Scientist: The target is a phospholipase C/D domain-containing protein from Gimesia: MDELSEWQECQIDPSRGMEVPAVHDNYVTALSIDLEQGTLILNTLYQEMNQREEQTDLRFFGVLAHHFNDIMAPSILFDVEYNTFQTLLNEWEWLFLKRKKHGWPLRSYETIPELENVLKERDLKAYRVRGICGLDGFVIAEKVEYRTQAIH

The starting minibinder is: MEELRRLFRSRKFRQGLRDIFKEAEREFLKYIEEYEKEYGNASDLYKLYILFNKVIALIYLIILIIAEEKQ

Computed backbone of the complex, before any changes:
């Protein structure tokens, strides 16, 4: 019987954004996507001079869509943060327009402002996964949870 | 250069610097959002914000490279 930490929901502060402890400078060690359950997991590790010190896992629920550039080793995170859809769509408009013809991320919109409204109506959130190097992108999902474990 | 490398190896220093960068980004985004409300269009400012984010990431990568330098 293990005593691993329970998953905790990351809270979004309207004035300060989202804070997730212990992901700054963490290596991304794994990315797992379950399309049927609509979940996405990032496993991250803080290490200093090859000493593995702390693991932080992020689990996104109700995932509508994701996009990541440069999935590779090493991938080191700067931050995982909440973006308004206005901010996200301004950065990634070219991607949404390019993939619209394939029904990505959904089929019920004609314009970017229309997409923004549909995403808000579904109570979805934009999570920016910012890389220092390697993996960099975003997840559109209903929520994200975290857990952190010290490594001995 | 040894003093700088020692500083960049400090987790406390890197976390403090990240907090400064995040504060700067937050203030810039706040300005852009207020600009958009007042003038109806801020697309060029959003492009500059995205560039600012990328420059910060590059700066931080250099910091980590220097911190990990063995000689």
């Amino acid at each position: 019987m293990d005593e691993l930490s329970e998953w905790q929901e990351c809270q979004i502060d309207p004035s300060r954004g989202m804070e997730v402890p212990a992901v700054h400078d963490n290596y991304v060690t794994a990315l797992s996507i379950d399309l049927e359950q609509g979940t996405l997991i990032l496993n991250t590790l803080y290490q200093e001079m090859n000493q593995r010190e702390e693991q932080t896992d992020l689990r996104f629920f109700g995932v509508l869509a994701h996009h990541f550039n440069d999935i590779m080793a090493p991938s080191i995170l700067f931050d995982v943060e909440y973006n308004t859809f206005q901010t996200l769509l301004n950065e990634w408009e070219w991607l949404f327009l390019k993939r619209k013809k394939h029904g990505w991320p959904l089929r019920s919109y004609e314009t970017i402002p229309e997409l923004e409204n549909v995403l808000k109506e579904r109570d979805l959130k934009a999570y920016r996964v910012r890389g220092i190097c390697g993996l960099d992108g975003f997840v559109i999902a209903e929520k994200v949870e975290y857990r952190t474990q010290a490594i001995h | 250069m040894e003093e700088l490398r020692r500083l960049f190896r400090s987790r406390k220093f890197r976390q403090g610097l990240r907090d400064i960068f995040k504060e700067a980004e937050r203030e810039f985004l706040k300005y852009i959002e207020e600009y958009e409300k007042e003038y109806g269009n801020a697309s060029d400012l959003y492009k500059l914000y995205i560039l600012f984010n990328k420059v910060i990431a590059l700066i931080y990568l250099i910091i980590l490279i220097i911190a990990e330098e063995k000689q």

Colleague: The structures, and whether an edit strengthens, weakens or maintains binding, are computed rather than measured.

Scientist: The first candidate is I56->Y/L61->I, in binder helix 3. I56 rests on target F78, and L61 on target I132 and C133. What happens?

Colleague: It is expected to be a far weaker binder, so the starting design remains the current lead. The candidate cannot be placed reliably on the target, leaving its contacts unknown. A bulkier ring or altered branching may fit this hydrophobic patch poorly.

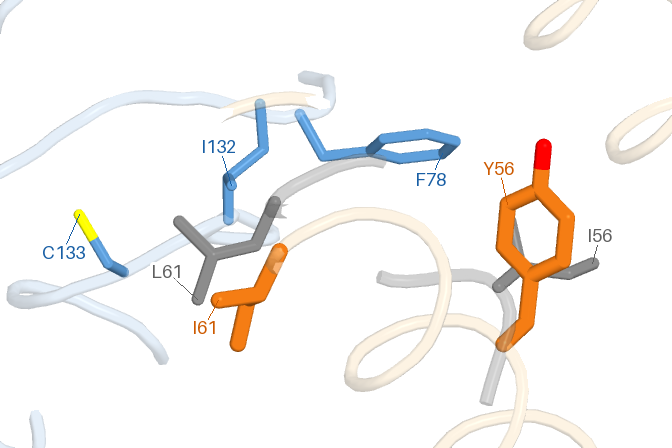
Binder edits I56->Y/L61->I with target F78, I132 and C133, showing old side chains in gray, new ones in orange and target residues in blue. The close-ups each come from a single predicted structure, whose polar contacts are dashed; the description keeps to bonds found in a majority of the models.

Scientist: What about N53->Q, where the helix 3 asparagine lies against target R130?

Colleague: Predicted binding is essentially unchanged, and the edit is not kept. Glutamine meets the same arginine, suggesting there is room for a longer amide.

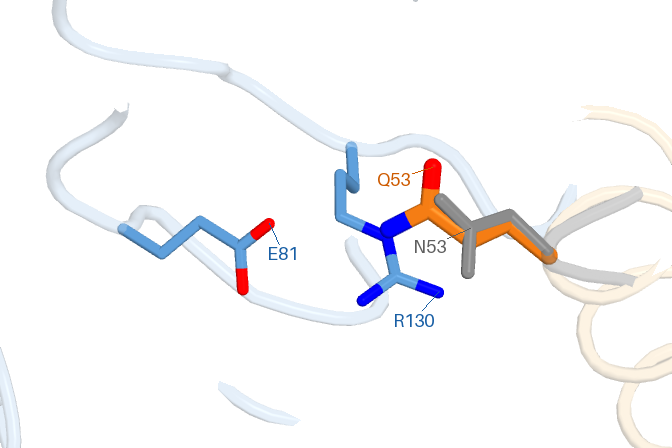
Binder edit N53->Q with target E81 and R130.

Scientist: Next is R26->K/E36->Q, in helix 2. R26 grazes target S15 and R16, while E36 hydrogen-bonds to target Q86.

Colleague: The pair is predicted to improve binding and becomes the current lead. K26 sits near the similarly charged target R16, and Q36 keeps the hydrogen bond. Elsewhere, binder L29 gains contact with target T87, and binder N53 hydrogen-bonds to target R130. The helices may settle more favorably, but neither edit can be credited alone.

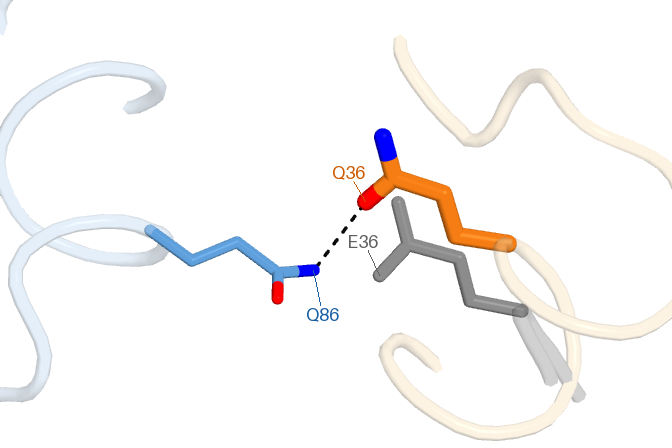
Binder edit E36->Q with target Q86.

Scientist: And E33->D/N53->V? E33, in helix 2, skims target T84, Q86 and T87, while N53 lies against target R130 and hydrogen-bonds to it.

Colleague: That is a predicted loss, so the current lead stands. D33 has no lasting contact, V53 only brushes the arginine, and binder L29 leaves target T87. Valine's side chain cannot hydrogen-bond, which may matter, though the shorter acid could also contribute.

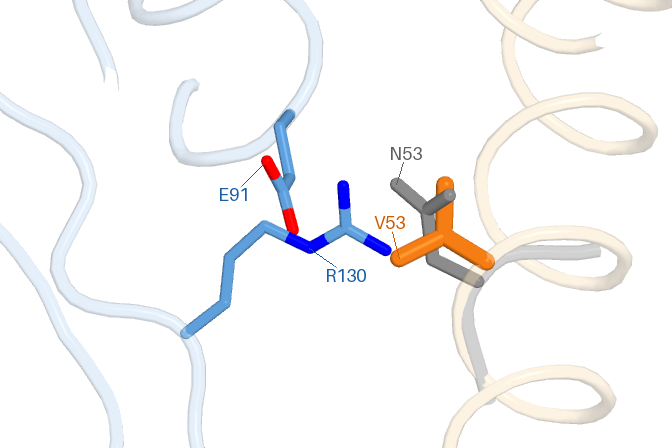
Binder edit N53->V with target E91 and R130.

Scientist: R14->T/K22->L changes helix 2. R14 forms a salt bridge with target D25 and a hydrogen bond with target Y46. K22 lies against target F78 and D79, with salt bridges to D79 and E81.

Colleague: Binding is predicted to be greatly impaired. T14 hydrogen-bonds to target D25 and makes a backbone hydrogen bond with target H24. L22 retains only target F78, and binder L61 loses target I132. The new bonds probably cannot replace positive charges facing an acidic surface.

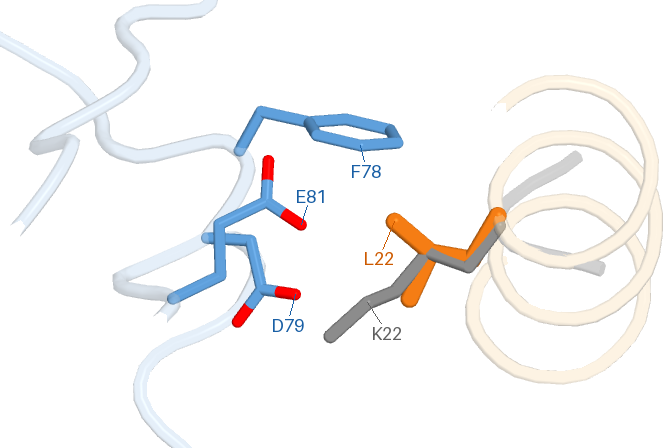
Binder edit K22->L with target F78, D79 and E81.

Scientist: How does E33->L/Y46->Q fare? E33 skims target T84, Q86 and T87. The binder's own Y46, in helix 3, hydrogen-bonds to target Q86 and leans on N90.

Colleague: It brings a large predicted loss. L33 finds no stable partner, and Q46 scarcely reaches target N90. Binder L29 loses target T87, and binder N53 its hydrogen bond to target R130. Removing the tyrosine's broad ring is a plausible cause, though the edits are not separated.

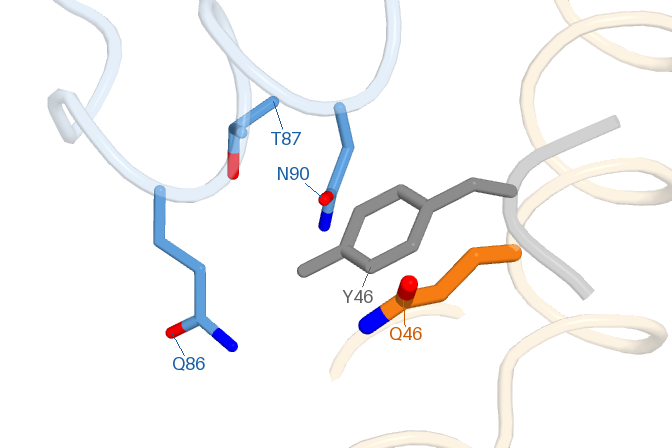
Binder edit Y46->Q with target Q86, T87 and N90.

Scientist: Consider Y49->R/E68->D in helix 3. Y49 lightly touches target T87 and E91, and E68 grazes target M49.

Colleague: The pair is predicted to be harmless, but is not adopted. R49 forms a salt bridge with target E91, which binder Y46 now also touches, and D68 has no persistent contact. Binder N53 loses its hydrogen bond to target R130, so gains and losses may cancel.

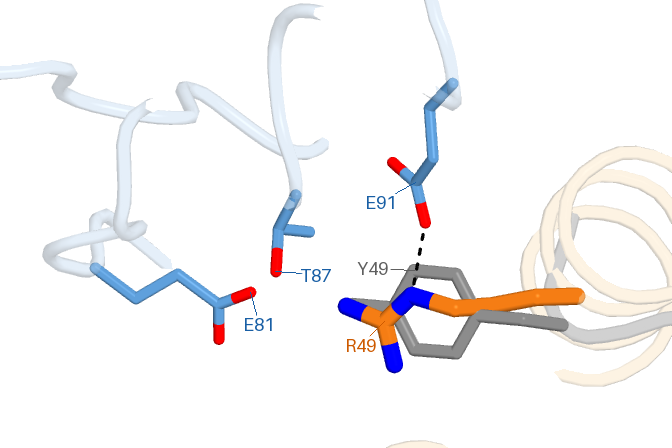
Binder edit Y49->R with target E81, T87 and E91.

Scientist: What of E25->N? This helix 2 glutamate forms a salt bridge with target R130 but sits near the negative target E81.

Colleague: Expected binding stays about level, and the current lead stays too. N25 only brushes the arginine. Binder F21 gains contact with target F78, and binder Y49 hydrogen-bonds to target R130, while binder Y46 and N53 lose their hydrogen bonds. Removing an attraction and a repulsion together may be an even trade.

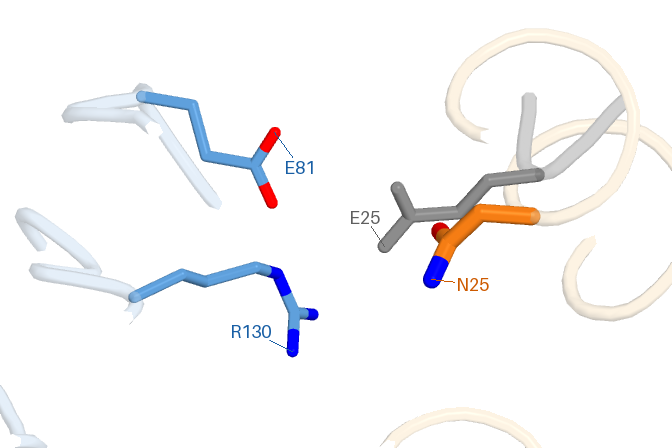
Binder edit E25->N with target E81 and R130.

Scientist: Y60->I replaces a helix 3 ring that sits against target H24, F78 and I132. What is the result?

Colleague: This candidate is expected to be a stronger binder and becomes the current lead. I60 keeps those partners, and binder L64 gains contact with target D25, although binder N53 loses its hydrogen bond to target R130. A smaller side chain may let the helix seat better.

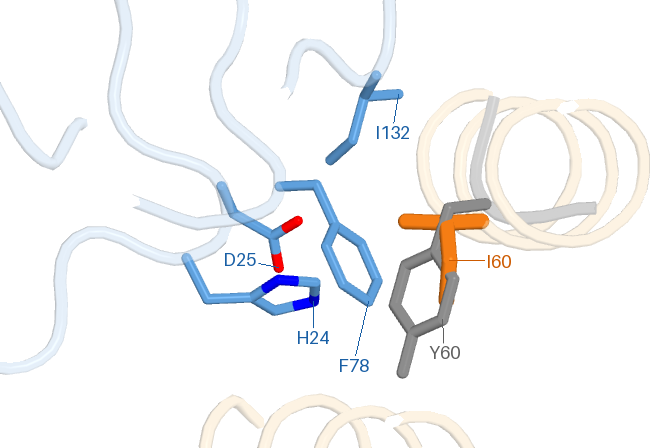
Binder edit Y60->I with target H24, D25, F78 and I132.

Scientist: Now R11->F/Y46->L. R11, in helix 2, rests on target Y46 and forms a salt bridge with target E54. Binder Y46 still engages target Q86 and N90.

Colleague: These edits are predicted to be very harmful. No dependable bound arrangement emerges, so new contacts cannot be described. Neither replacement can make the original side chain's polar interactions, which may explain the loss.

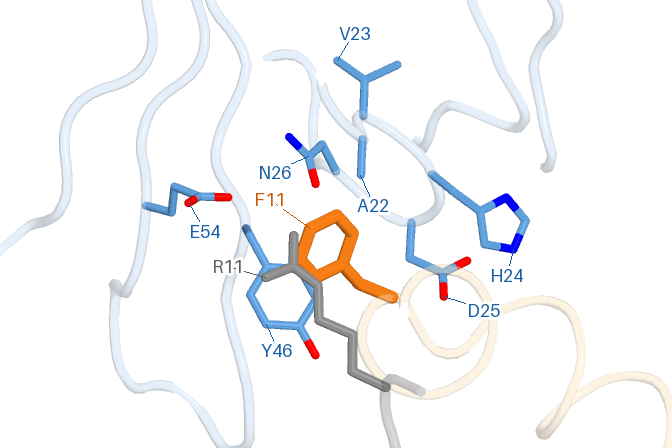
Binder edit R11->F, superimposed on the earlier design's pose, with target A22, V23, H24, D25, N26, Y46 and E54.

Scientist: And F21->D/E25->N, both in helix 2? F21 grazes target F78, and E25 pairs with target R130 near E81.

Colleague: A much weaker binder is expected. D21 lies against target F78, which binder K22 loses. N25 scarcely touches target R130, though binder N53 regains its hydrogen bond there. Since E25->N alone is neutral in an earlier lead, suspicion falls on the aspartate: pressing a charge against a hydrophobic ring is probably costly.

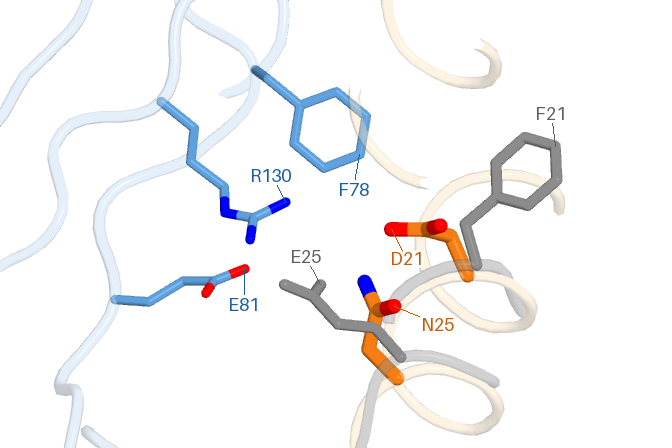
Binder edits F21->D/E25->N with target F78, E81 and R130.

Scientist: Take R18->Y/A57->P. R18, in helix 2, contacts target H24 and F78 and forms a salt bridge with D79. A57, in helix 3, touches target I132.

Colleague: Little change in binding is predicted, and the pair is set aside. Y18 contacts the arginine's partners, with a hydrogen bond replacing the salt bridge, and P57 shifts to target F78. Elsewhere, binder I50 gains target N90, while binder R9, K22 and L29 lose packing contacts. Proline often strains helices and might mask a benefit from tyrosine.

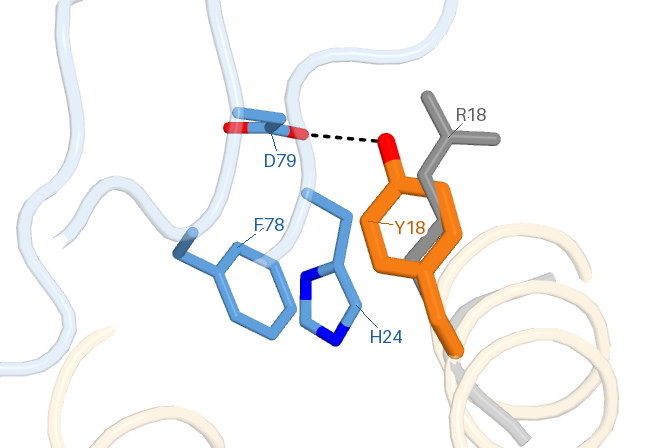
Binder edit R18->Y with target H24, F78 and D79.

Scientist: What does I50->V/K70->G do? I50, in helix 3, rests on target E91, while K70, in a loop, has no regular partner.

Colleague: It is predicted to be harmless, without displacing the current lead. V50 keeps the contact and G70 stays free, though binder R9 loses target M49. The shorter hydrophobic side chain apparently suffices.

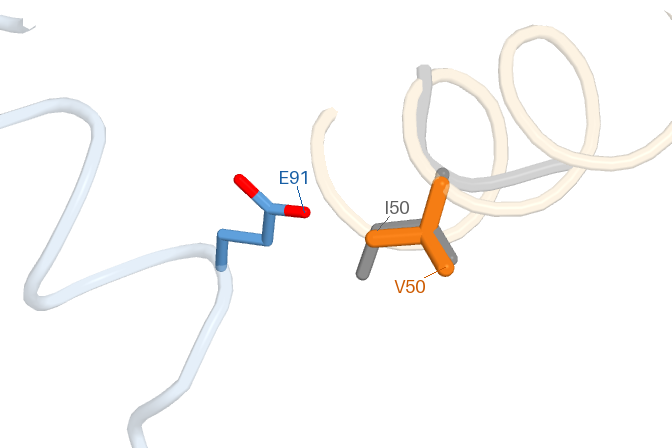
Binder edit I50->V with target E91.

Scientist: How about R18->Y/N53->R? R18 engages target H24, F78 and D79, and N53 lies against target R130.

Colleague: This is a predicted gain and becomes the current lead. Y18 rests on target H24, F78 and D79, hydrogen-bonding to D79. R53 forms a salt bridge with target E81, despite the nearby positive target R128 and R130. Binder K22 loses target F78, binder L29 loses target T87, and binder Y46 loses its hydrogen bond. The new salt bridge may outweigh those costs, but neither edit appears alone.

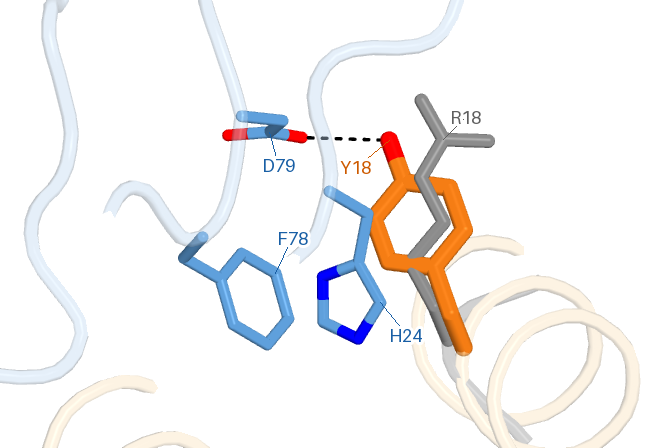
Binder edit R18->Y with target H24, F78 and D79.

Scientist: Then I60->S, where isoleucine contacts target H24, F78 and I132?

Colleague: Predicted binding holds about steady, and the current lead keeps I60. Serine retains target F78 and I132 but not H24, while binder F21 settles against target F78. This suggests the earlier gain here owes more to shedding bulk than to hydrophobicity.

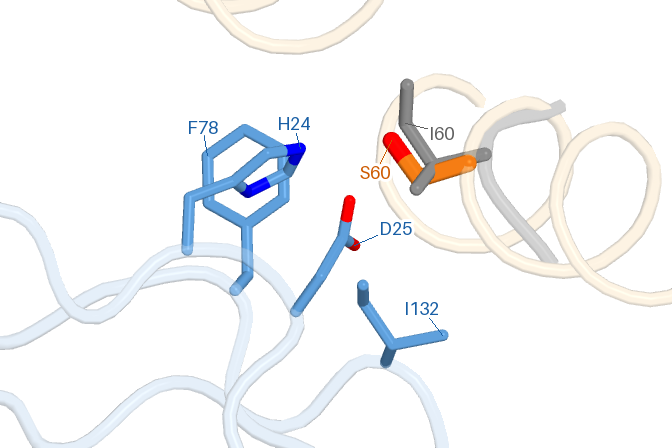
Binder edit I60->S with target H24, D25, F78 and I132.

Scientist: And K26->R/Y49->G? K26 brushes target S15 and R16, and Y49 just reaches target T87.

Colleague: The pair is predicted to impair binding severely. Neither new residue holds a target contact. Binder Y18 trades target D79 for a hydrogen bond to D25, and binder Q15 engages target H24. The faint original contacts do not explain so large a loss, though glycine may destabilize helix 3.

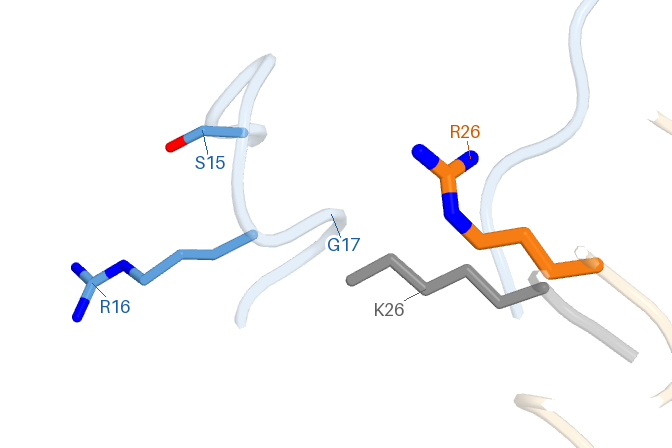
Binder edit K26->R with target S15, R16 and G17.

Scientist: Which design is best overall?

Colleague: The one carrying R18->Y/R26->K/E36->Q/N53->R/Y60->I. It is expected to be a far stronger binder than the start, with a confidently modelled interface. Its sequence is: MEELRRLFRSRKFRQGLYDIFKEAEKEFLKYIEEYQKEYGNASDLYKLYILFRKVIALIILIILIIAEEKQ

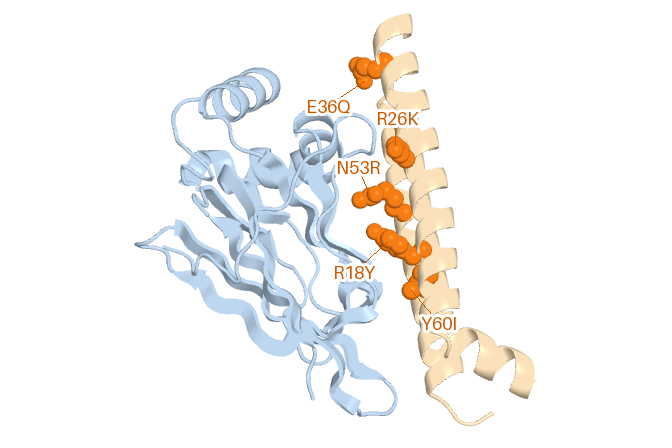
The whole final complex, with the target in pale blue, the binder in pale orange and side chains that differ from the start as orange spheres.

Scientist: So what does this target want from a binder?

Colleague: The predictions favor a hydrophobic center, with binder I56, I60, L61 and L64 covering target I76, F78, I132 and C133. Position 60 prefers something smaller than tyrosine and tolerates even serine.

Around that center, they favor long, positive side chains facing the target's acids: binder R11 with target E54, R14 with target D25, K22 with target D79 and E81, and R53 with target E81. Tyrosine suits binder position 18, against target H24, F78 and D79, and position 46, against target N90. Binder position 50 accepts isoleucine or valine beside target E91, and the salt bridge from binder E25 appears dispensable.

They argue against crowding the center, stripping those positive charges or replacing binder Y46, and against aspartate at binder position 21, valine at 53 or glycine at 49. Each of those warnings comes from paired edits, so individual blame remains an inference.